Mutational analysis of a nanobody modelled against a Rhodococcus HNH protein

Target, an HNH endonuclease signature motif containing protein from Rhodococcus, or possibly one domain of it: MHTVTELPINMQTKVTEIDRGHTSQCWEWQGATSNRGYGQVGRNGKTCSTHVVAYVELVGPIPDGLQIDHLCRNRKCCNPEHLEPVTGRVNCSRSIQATKIRCHKGHPLAGANLIIKKRPNGLQIRNCRVCTLETQRRHRERTGTVGRYNTADRVRKILAAAELAVAS

Starting binder, a nanobody of 120 residues: QVQLQESGGGLVQAGGSLRLSCAASGSTSRIFYMGWYRQAPGKEREFVAGIRGIRRTDYADSVKGRFTISRDNDTVYLQMNSLKPEDTAVYYCAAERLRPLTPGGYDTYWGQGTQVTVSS

Computed backbone of the complex, before any changes:
Amino acid sequence: MHTVTELPINMQTKVTEIDRGHTSQCWEWQGATSNRGYGQVGRNGKTCSTHVVAYVELVGPIPDGLQIDHLCRNRKCCNPEHLEPVTGRVNCSRSIQATKIRCHKGHPLAGANLIIKKRPNGLQIRNCRVCTLETQRRHRERTGTVGRYNTADRVRKILAAAELAVAS
Amino acid sequence: QVQLQESGGGLVQAGGSLRLSCAASGSTSRIFYMGWYRQAPGKEREFVAGIRGIRRTDYADSVKGRFTISRDNDTVYLQMNSLKPEDTAVYYCAAERLRPLTPGGYDTYWGQGTQVTVSS
Repeated sequence: MHTVTELPINMQTKVTEIDRGHTSQCWEWQGATSNRGYGQVGRNGKTCSTHVVAYVELVGPIPDGLQIDHLCRNRKCCNPEHLEPVTGRVNCSRSIQATKIRCHKGHPLAGANLIIKKRPNGLQIRNCRVCTLETQRRHRERTGTVGRYNTADRVRKILAAAELAVAS
Repeated sequence: QVQLQESGGGLVQAGGSLRLSCAASGSTSRIFYMGWYRQAPGKEREFVAGIRGIRRTDYADSVKGRFTISRDNDTVYLQMNSLKPEDTAVYYCAAERLRPLTPGGYDTYWGQGTQVTVSS
């Protein structure tokens, strides 16, 4: 339906179509990015976000009070099929952090390894217990209190139980 | 879902003007196309004008130079000038809304139509 050739000319030449495991390809911006990783392009003498320009040009005006979210979670993507106007609350709830089944080190976020913290705003944070224990251990080593908390066997048992919870 | 409501139809003398409006409501956030179609008695529905995004317009040859389509948020307008008796028809608004993460996938929605009658 939409193609990269429908983008403004100054965007078409800096977009690469990339398969990132979705039902359609990301249109990944290859030019300048903001410090938060969003694509940037010049338009009418001003710097604009590439996904916002793509949405407005190919889909239509953004409803008042909304911002454009990446359904694909690729901040450089400007494929309008991967873009949705949302409130900030919906955007936070749909973050990759909220849908992860493994932490950044690959530990299963399940069973004995999953810590759920509720925020005052009703959102939940899913933390890795093993990563928390490791952070606490490194802190104790810096302060000279190491030795009272041998966690090796505990970590092994936590991960074994968590892998079983993911597999079931 | 998307609901479309047309307005602005009526009776006008040849050479006159009318402005049609179509307001979209409901799940409108991914509407990428809005357009106007018309159906005269005993004839098939035909394309009149369409707008993709905010500025990519297209017109049927029979209305070029006389009709102008425009869009403001979720409302599309059709300015009809120099109206002729052959423009008499029921005018329908249509919208196409993208399905997320579906290659080429979209849904089409139609309004109920508004009568335009151009007298000689």

The site comprised helical residues of the target (T5, E6 and Y55 to V59), a short strand (L83 to P85) and loop residues (M1, H2, H22 to S24, G60, P61, L71, C72 and P80 to H82). Numbering is sequential along each chain, rather than by an antibody scheme. All structures and judgements of binding came from computation, not experiment. Each trial mutated the best design so far, termed the reference. This was initially the starting nanobody, which could not be placed reliably on the target.

In trial 1, carrying R30G/L98Y/P103G, the binder formed a weaker predicted interaction than the reference. The mutations removed a charge from CDR1 and introduced an aromatic ring and a flexible glycine into CDR3. Neither design had a dependable pose, so contacts could not explain the difference.

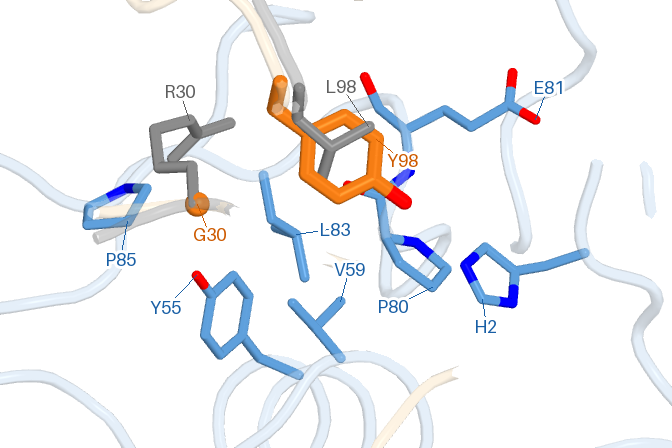
L98Y and R30G near target H2, Y55, V59 and E81, with the old binder laid onto the new pose, old side chains gray, new ones orange and target residues blue. These views use one predicted model apiece and draw its polar contacts as dashes; the description keeps to bonds found in a majority of the models.

In trial 2, L98N/L101K weakened the predicted association relative to the reference. Both CDR3 leucines became polar, which may have cost useful hydrophobic surface, but the binder's placement was again too uncertain to tell. The starting sequence remained the reference.

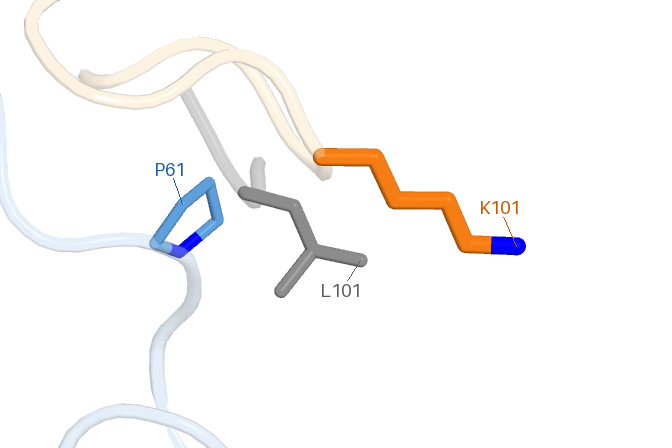
L101K beside target P61, with the old binder laid onto the new pose.

With R52K/T102E/P103M, in trial 3, the modelled interaction benefited greatly. A well-defined pose emerged, in which binder K52 of CDR2 hydrogen-bonded to the backbone of target M1, lay against target E6 and formed a salt bridge with it. In CDR3, E102 and M103 only grazed target T23. Lysine suited its acidic neighbour, but arginine is also positive, and replacing the proline could have reshaped CDR3, so no single mutation could be credited. This variant became the reference.

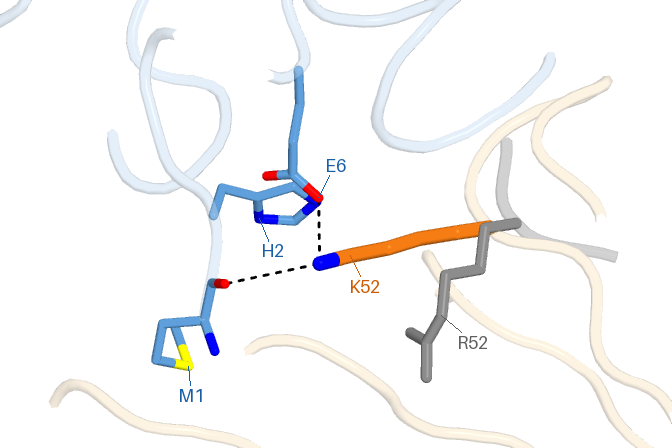
R52K with target M1, H2 and E6.

Carrying Y33R in trial 4, the binder was predicted to interact more strongly than the reference. Neither tyrosine nor arginine at this CDR1 position made lasting contact with the target. New packing appeared elsewhere, between binder K52 and target H2, binder I54 and target V56, and binder L101 and target T99. The effect therefore seemed indirect, perhaps an adjustment of the neighbouring loops. Y33R was carried forward.

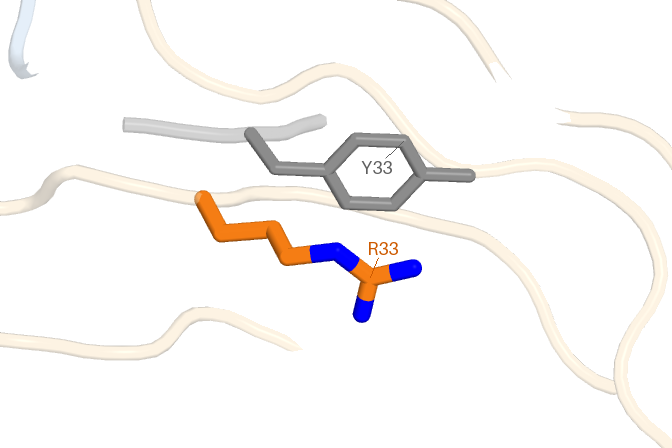
Y33R, with no target residue near enough to be drawn.

In trial 5, Y106V weakened the computed association. Both side chains at this CDR3 position merely brushed target M1, although binder L101 lost its contact with target T99. The small, branched valine may have supported the loop differently, but its own contacts offered no explanation. The reference was kept.

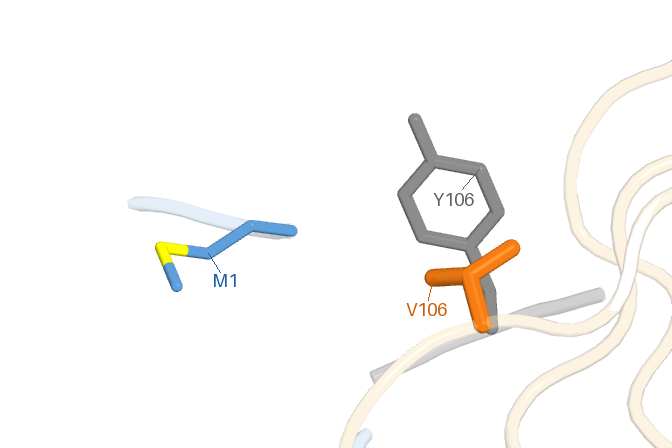
Y106V beside target M1.

Under R55S/Y106K, in trial 6, the predicted interaction benefited. Binder R55 in CDR2 had formed a salt bridge with target E57 while sitting close to the like charge of target R43. Serine gave up both, retaining only a marginal contact with E57. Meanwhile binder K106 rested against target M1 more fully than tyrosine had. Relief of repulsion and contact from the long lysine chain were both plausible contributors, and the pair entered the reference together.

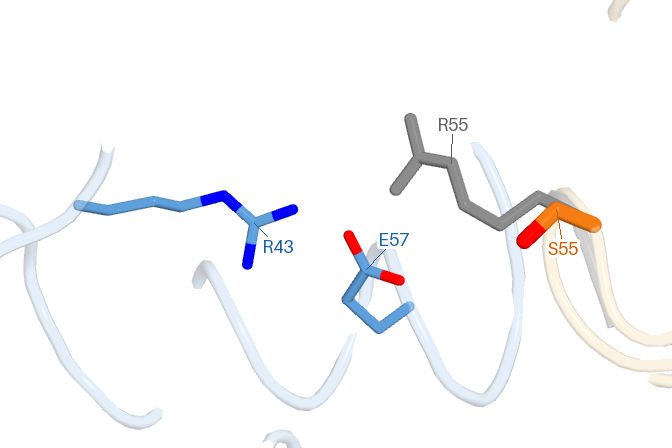
R55S with target R43 and E57.

Trial 7 introduced L101F/G105N, and the predicted interaction was far weaker than that of the reference. Binder L101 in CDR3 had nestled among target H22, L71, C72 and H82, with its backbone hydrogen-bonded to target T23. Phenylalanine kept these packing partners but not the hydrogen bond, and binder I54 lost contact with target V56. N105, like the glycine, scarcely reached target M1. Either the bulkier ring or the loss of a flexible glycine could have displaced the loop. Neither mutation was kept.

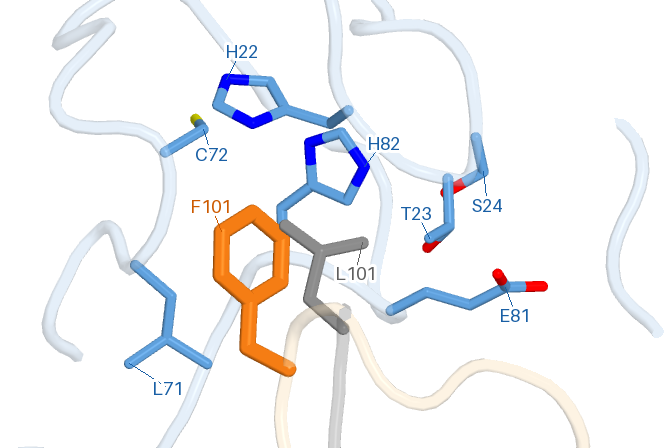
L101F among target H22, T23, L71, C72 and H82.

In trial 8, K52L/G53S greatly weakened the modelled association. Binder K52 had linked target M1, H2 and E6, while G53 lay in light contact with target E57, L58 and V59. The variant had no reliable pose. Leucine could supply neither the salt bridge nor a side-chain hydrogen bond, and serine added bulk close to the target helix, so either might have been responsible.

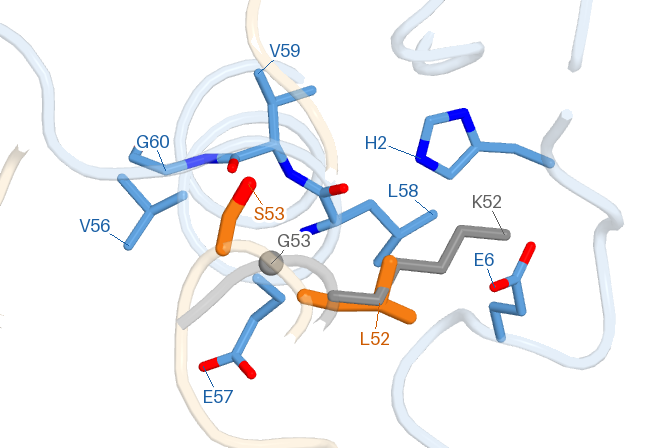
K52L and G53S near target H2, E6 and V56 to G60, with the variant laid onto the earlier design's pose.

With F32S alone, in trial 9, the predicted interaction suffered severely. The CDR1 phenylalanine had spanned target H2 and V59, whereas serine reached only V59. The hydrogen bond from binder K52 to target M1 also disappeared, as did the packing of binder N73 against target P61 and of binder L98 against target M1. These scattered losses suggested that the large ring helped seat the whole interface.

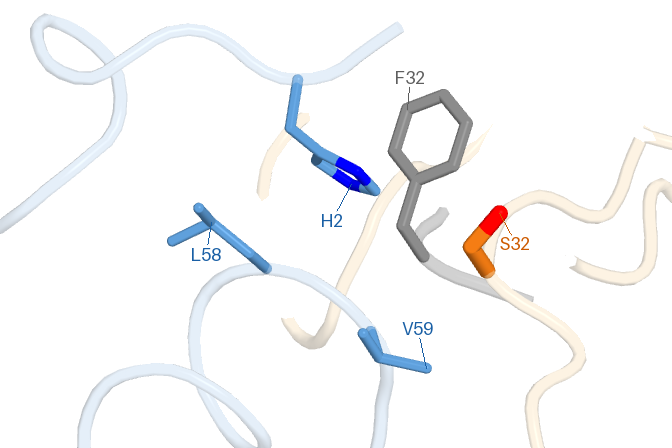
F32S with target H2, L58 and V59.

Carrying L101V in trial 10, the binder formed a weaker computed interaction than the reference. Valine preserved the backbone hydrogen bond to target T23 and the packing against target L71 and H82, and it touched target T99, but it no longer reached target H22 or C72. Hydrophobic character alone thus appeared insufficient, probably because the shorter side chain filled this space less well.

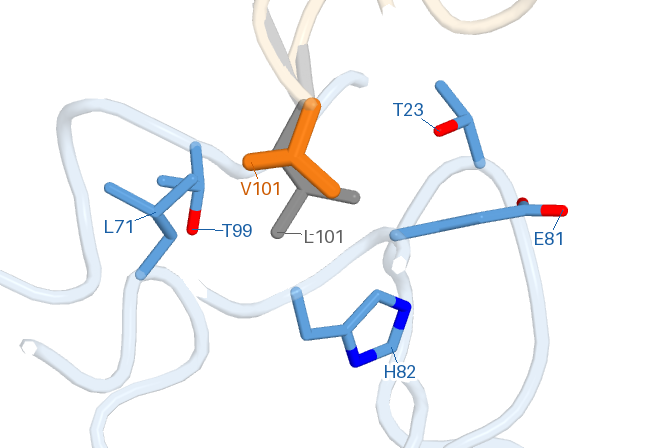
L101V among target T23, L71, H82 and T99, with the old binder laid onto the new pose.

In trial 11, L101Q/G104E/K106V sharply weakened the predicted association, and the binder could no longer be placed with confidence. Glutamine put a polar amide where leucine had met target L71 and C72. Glutamate replaced a glycine that had skimmed target T23, and valine replaced the lysine lying against target M1. Each was a plausible liability, but their effects could not be separated.

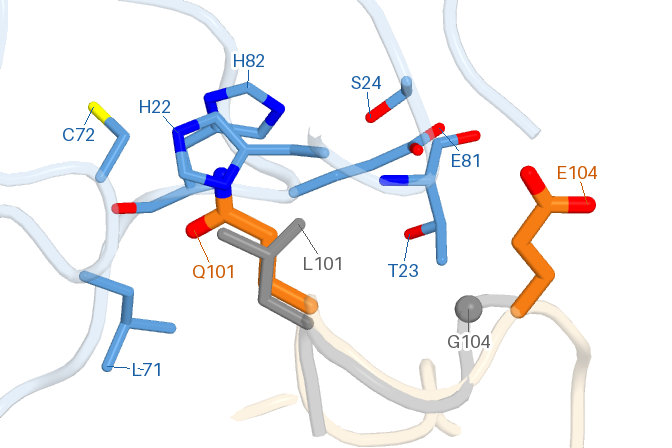
L101Q and G104E near target H22, T23, L71, C72 and H82, with the variant laid onto the earlier design's pose.

With R30M/L101S/M103T, in trial 12, the modelled interaction suffered heavily and the pose became uncertain. Binder R30 had hydrogen-bonded through its own backbone to target Y55, donated a hydrogen bond to the backbone of target L83 and lain along target E84. Methionine lacked arginine's side-chain donors, and serine removed most of the hydrophobic bulk at binder position 101. Binder M103 had made only a glancing contact with target T23, so the other mutations seemed the likelier causes.

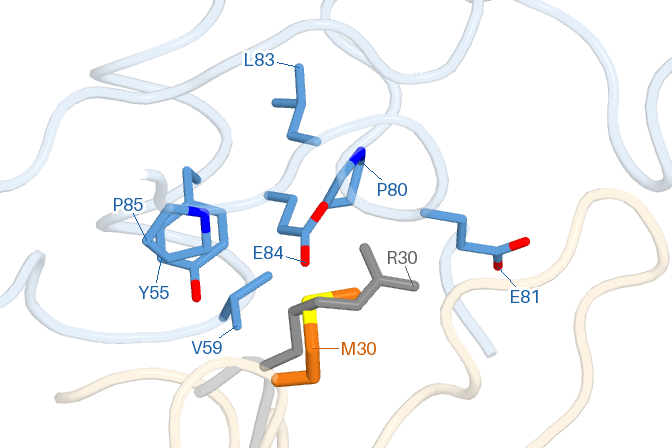
R30M near target Y55, L83, E84 and P85, with the variant laid onto the earlier design's pose.

Carrying only G53R in trial 13, the binder was predicted to interact far more weakly than the reference, and no dependable pose remained. The glycine's contacts with target E57 to V59 had been faint, yet the position evidently mattered. Arginine may have found no room against the helix, despite the nearby acid, or CDR2 may have needed a backbone conformation favoured by glycine.

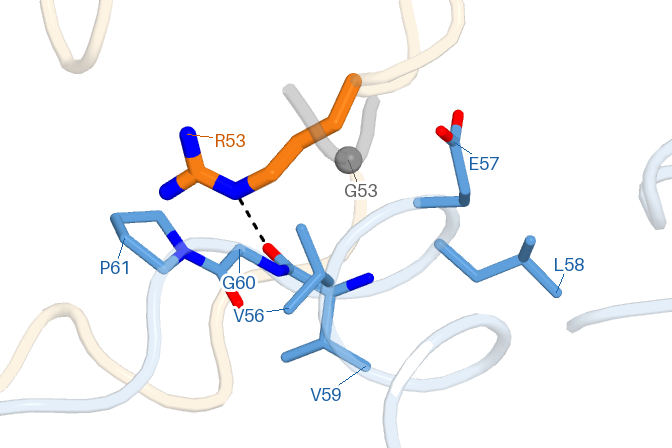
G53R beside target V56 to P61.

In trial 14, S55Q/L98R/G104M greatly weakened the computed association and left the binder's position unresolved. Binder L98 had been seated against target M1, H2 and E81, and arginine brought a longer, charged group into that space. The other mutations enlarged small residues that had just touched target E57 and T23, respectively. Crowding was a possible cause, although no single site could be blamed.

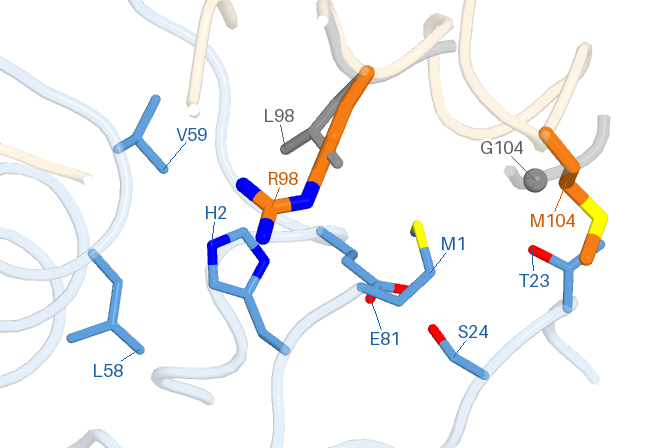
L98R and G104M near target M1, H2, T23 and E81, with the variant laid onto the earlier design's pose.

With G53P, in trial 15, the predicted interaction suffered greatly, again without a trustworthy pose. Proline is compact and uncharged, but it restricts the backbone and still adds atoms beside target E57 to V59. Together with the arginine variant and the serine-containing double mutant, this suggested that the position required the small size or conformational freedom of glycine.

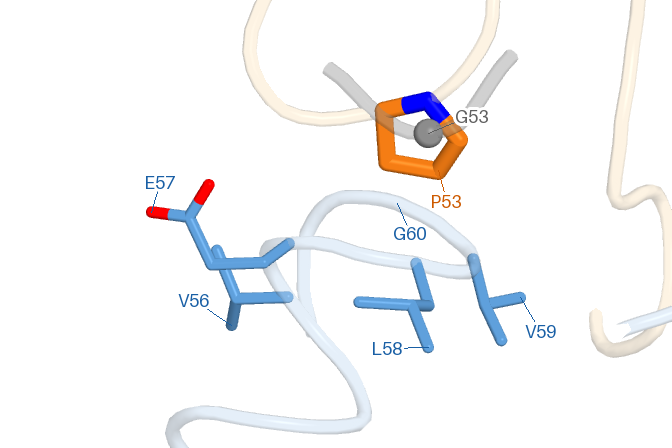
G53P beside target V56 to G60, with the variant laid onto the earlier design's pose.

Carrying L101F/M103S/D107E in trial 16, the binder formed a weaker predicted interaction than the reference. This time phenylalanine retained both the leucine's packing partners and the backbone hydrogen bond to target T23, so the ring did not necessarily break that bond. Binder position 103 still only grazed target T23, position 107 stayed out of steady contact, and binder K52 gained packing against target E6. The contacts did not account for the decline.

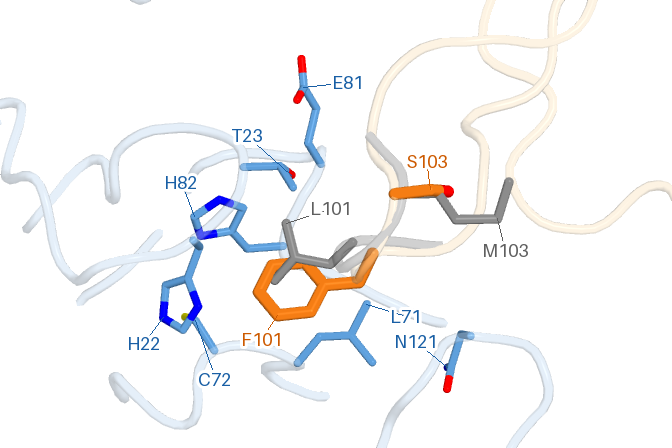
L101F and M103S near target H22, T23, L71, C72 and H82.

The best design overall was that of trial 6, carrying Y33R/R52K/R55S/T102E/P103M/Y106K. It had a confidently modelled interface and was predicted to bind far better than the starting nanobody.

Its sequence was: QVQLQESGGGLVQAGGSLRLSCAASGSTSRIFRMGWYRQAPGKEREFVAGIKGISRTDYADSVKGRFTISRDNDTVYLQMNSLKPEDTAVYYCAAERLRPLEMGGKDTYWGQGTQVTVSS

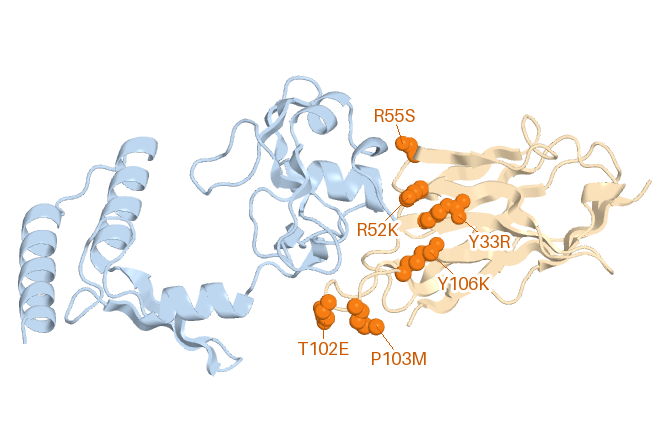
The whole final complex, with the target pale blue, the binder pale orange and the side chains that differ from the start as orange spheres.

The predictions favoured a binder that engaged the target's N-terminus, the surface from Y55 to P61 and the cluster of H22, L71, C72 and H82 together. Single mutations gave the clearest support to a large aromatic residue at binder position 32, against target H2 and V59, to glycine at 53, and to leucine rather than valine at 101. Evidence from combined mutations and contacts favoured lysine at binder position 52, which joined binder R56 in pairing with target E6, arginine at 30 for the target strand, and leucine at 98 and lysine at 106 against target M1. Binder I54 covered target V56, E57 and G60, and binder S29 met target P85. From the framework, R71 hydrogen-bonded to the backbone of target V59 and N73 lay against target P61.

Arginine at binder position 33 was also favoured, apparently indirectly, and serine at 55 avoided a like charge near target R43. The predictions argued against replacing binder G53, against shrinking F32 or L101, and against valine at 106. More tentatively, since they were only tested alongside other mutations, they discouraged removing the positive charge at binder position 30 or 52, placing polar residues at 98 or 101, and enlarging 101 to phenylalanine.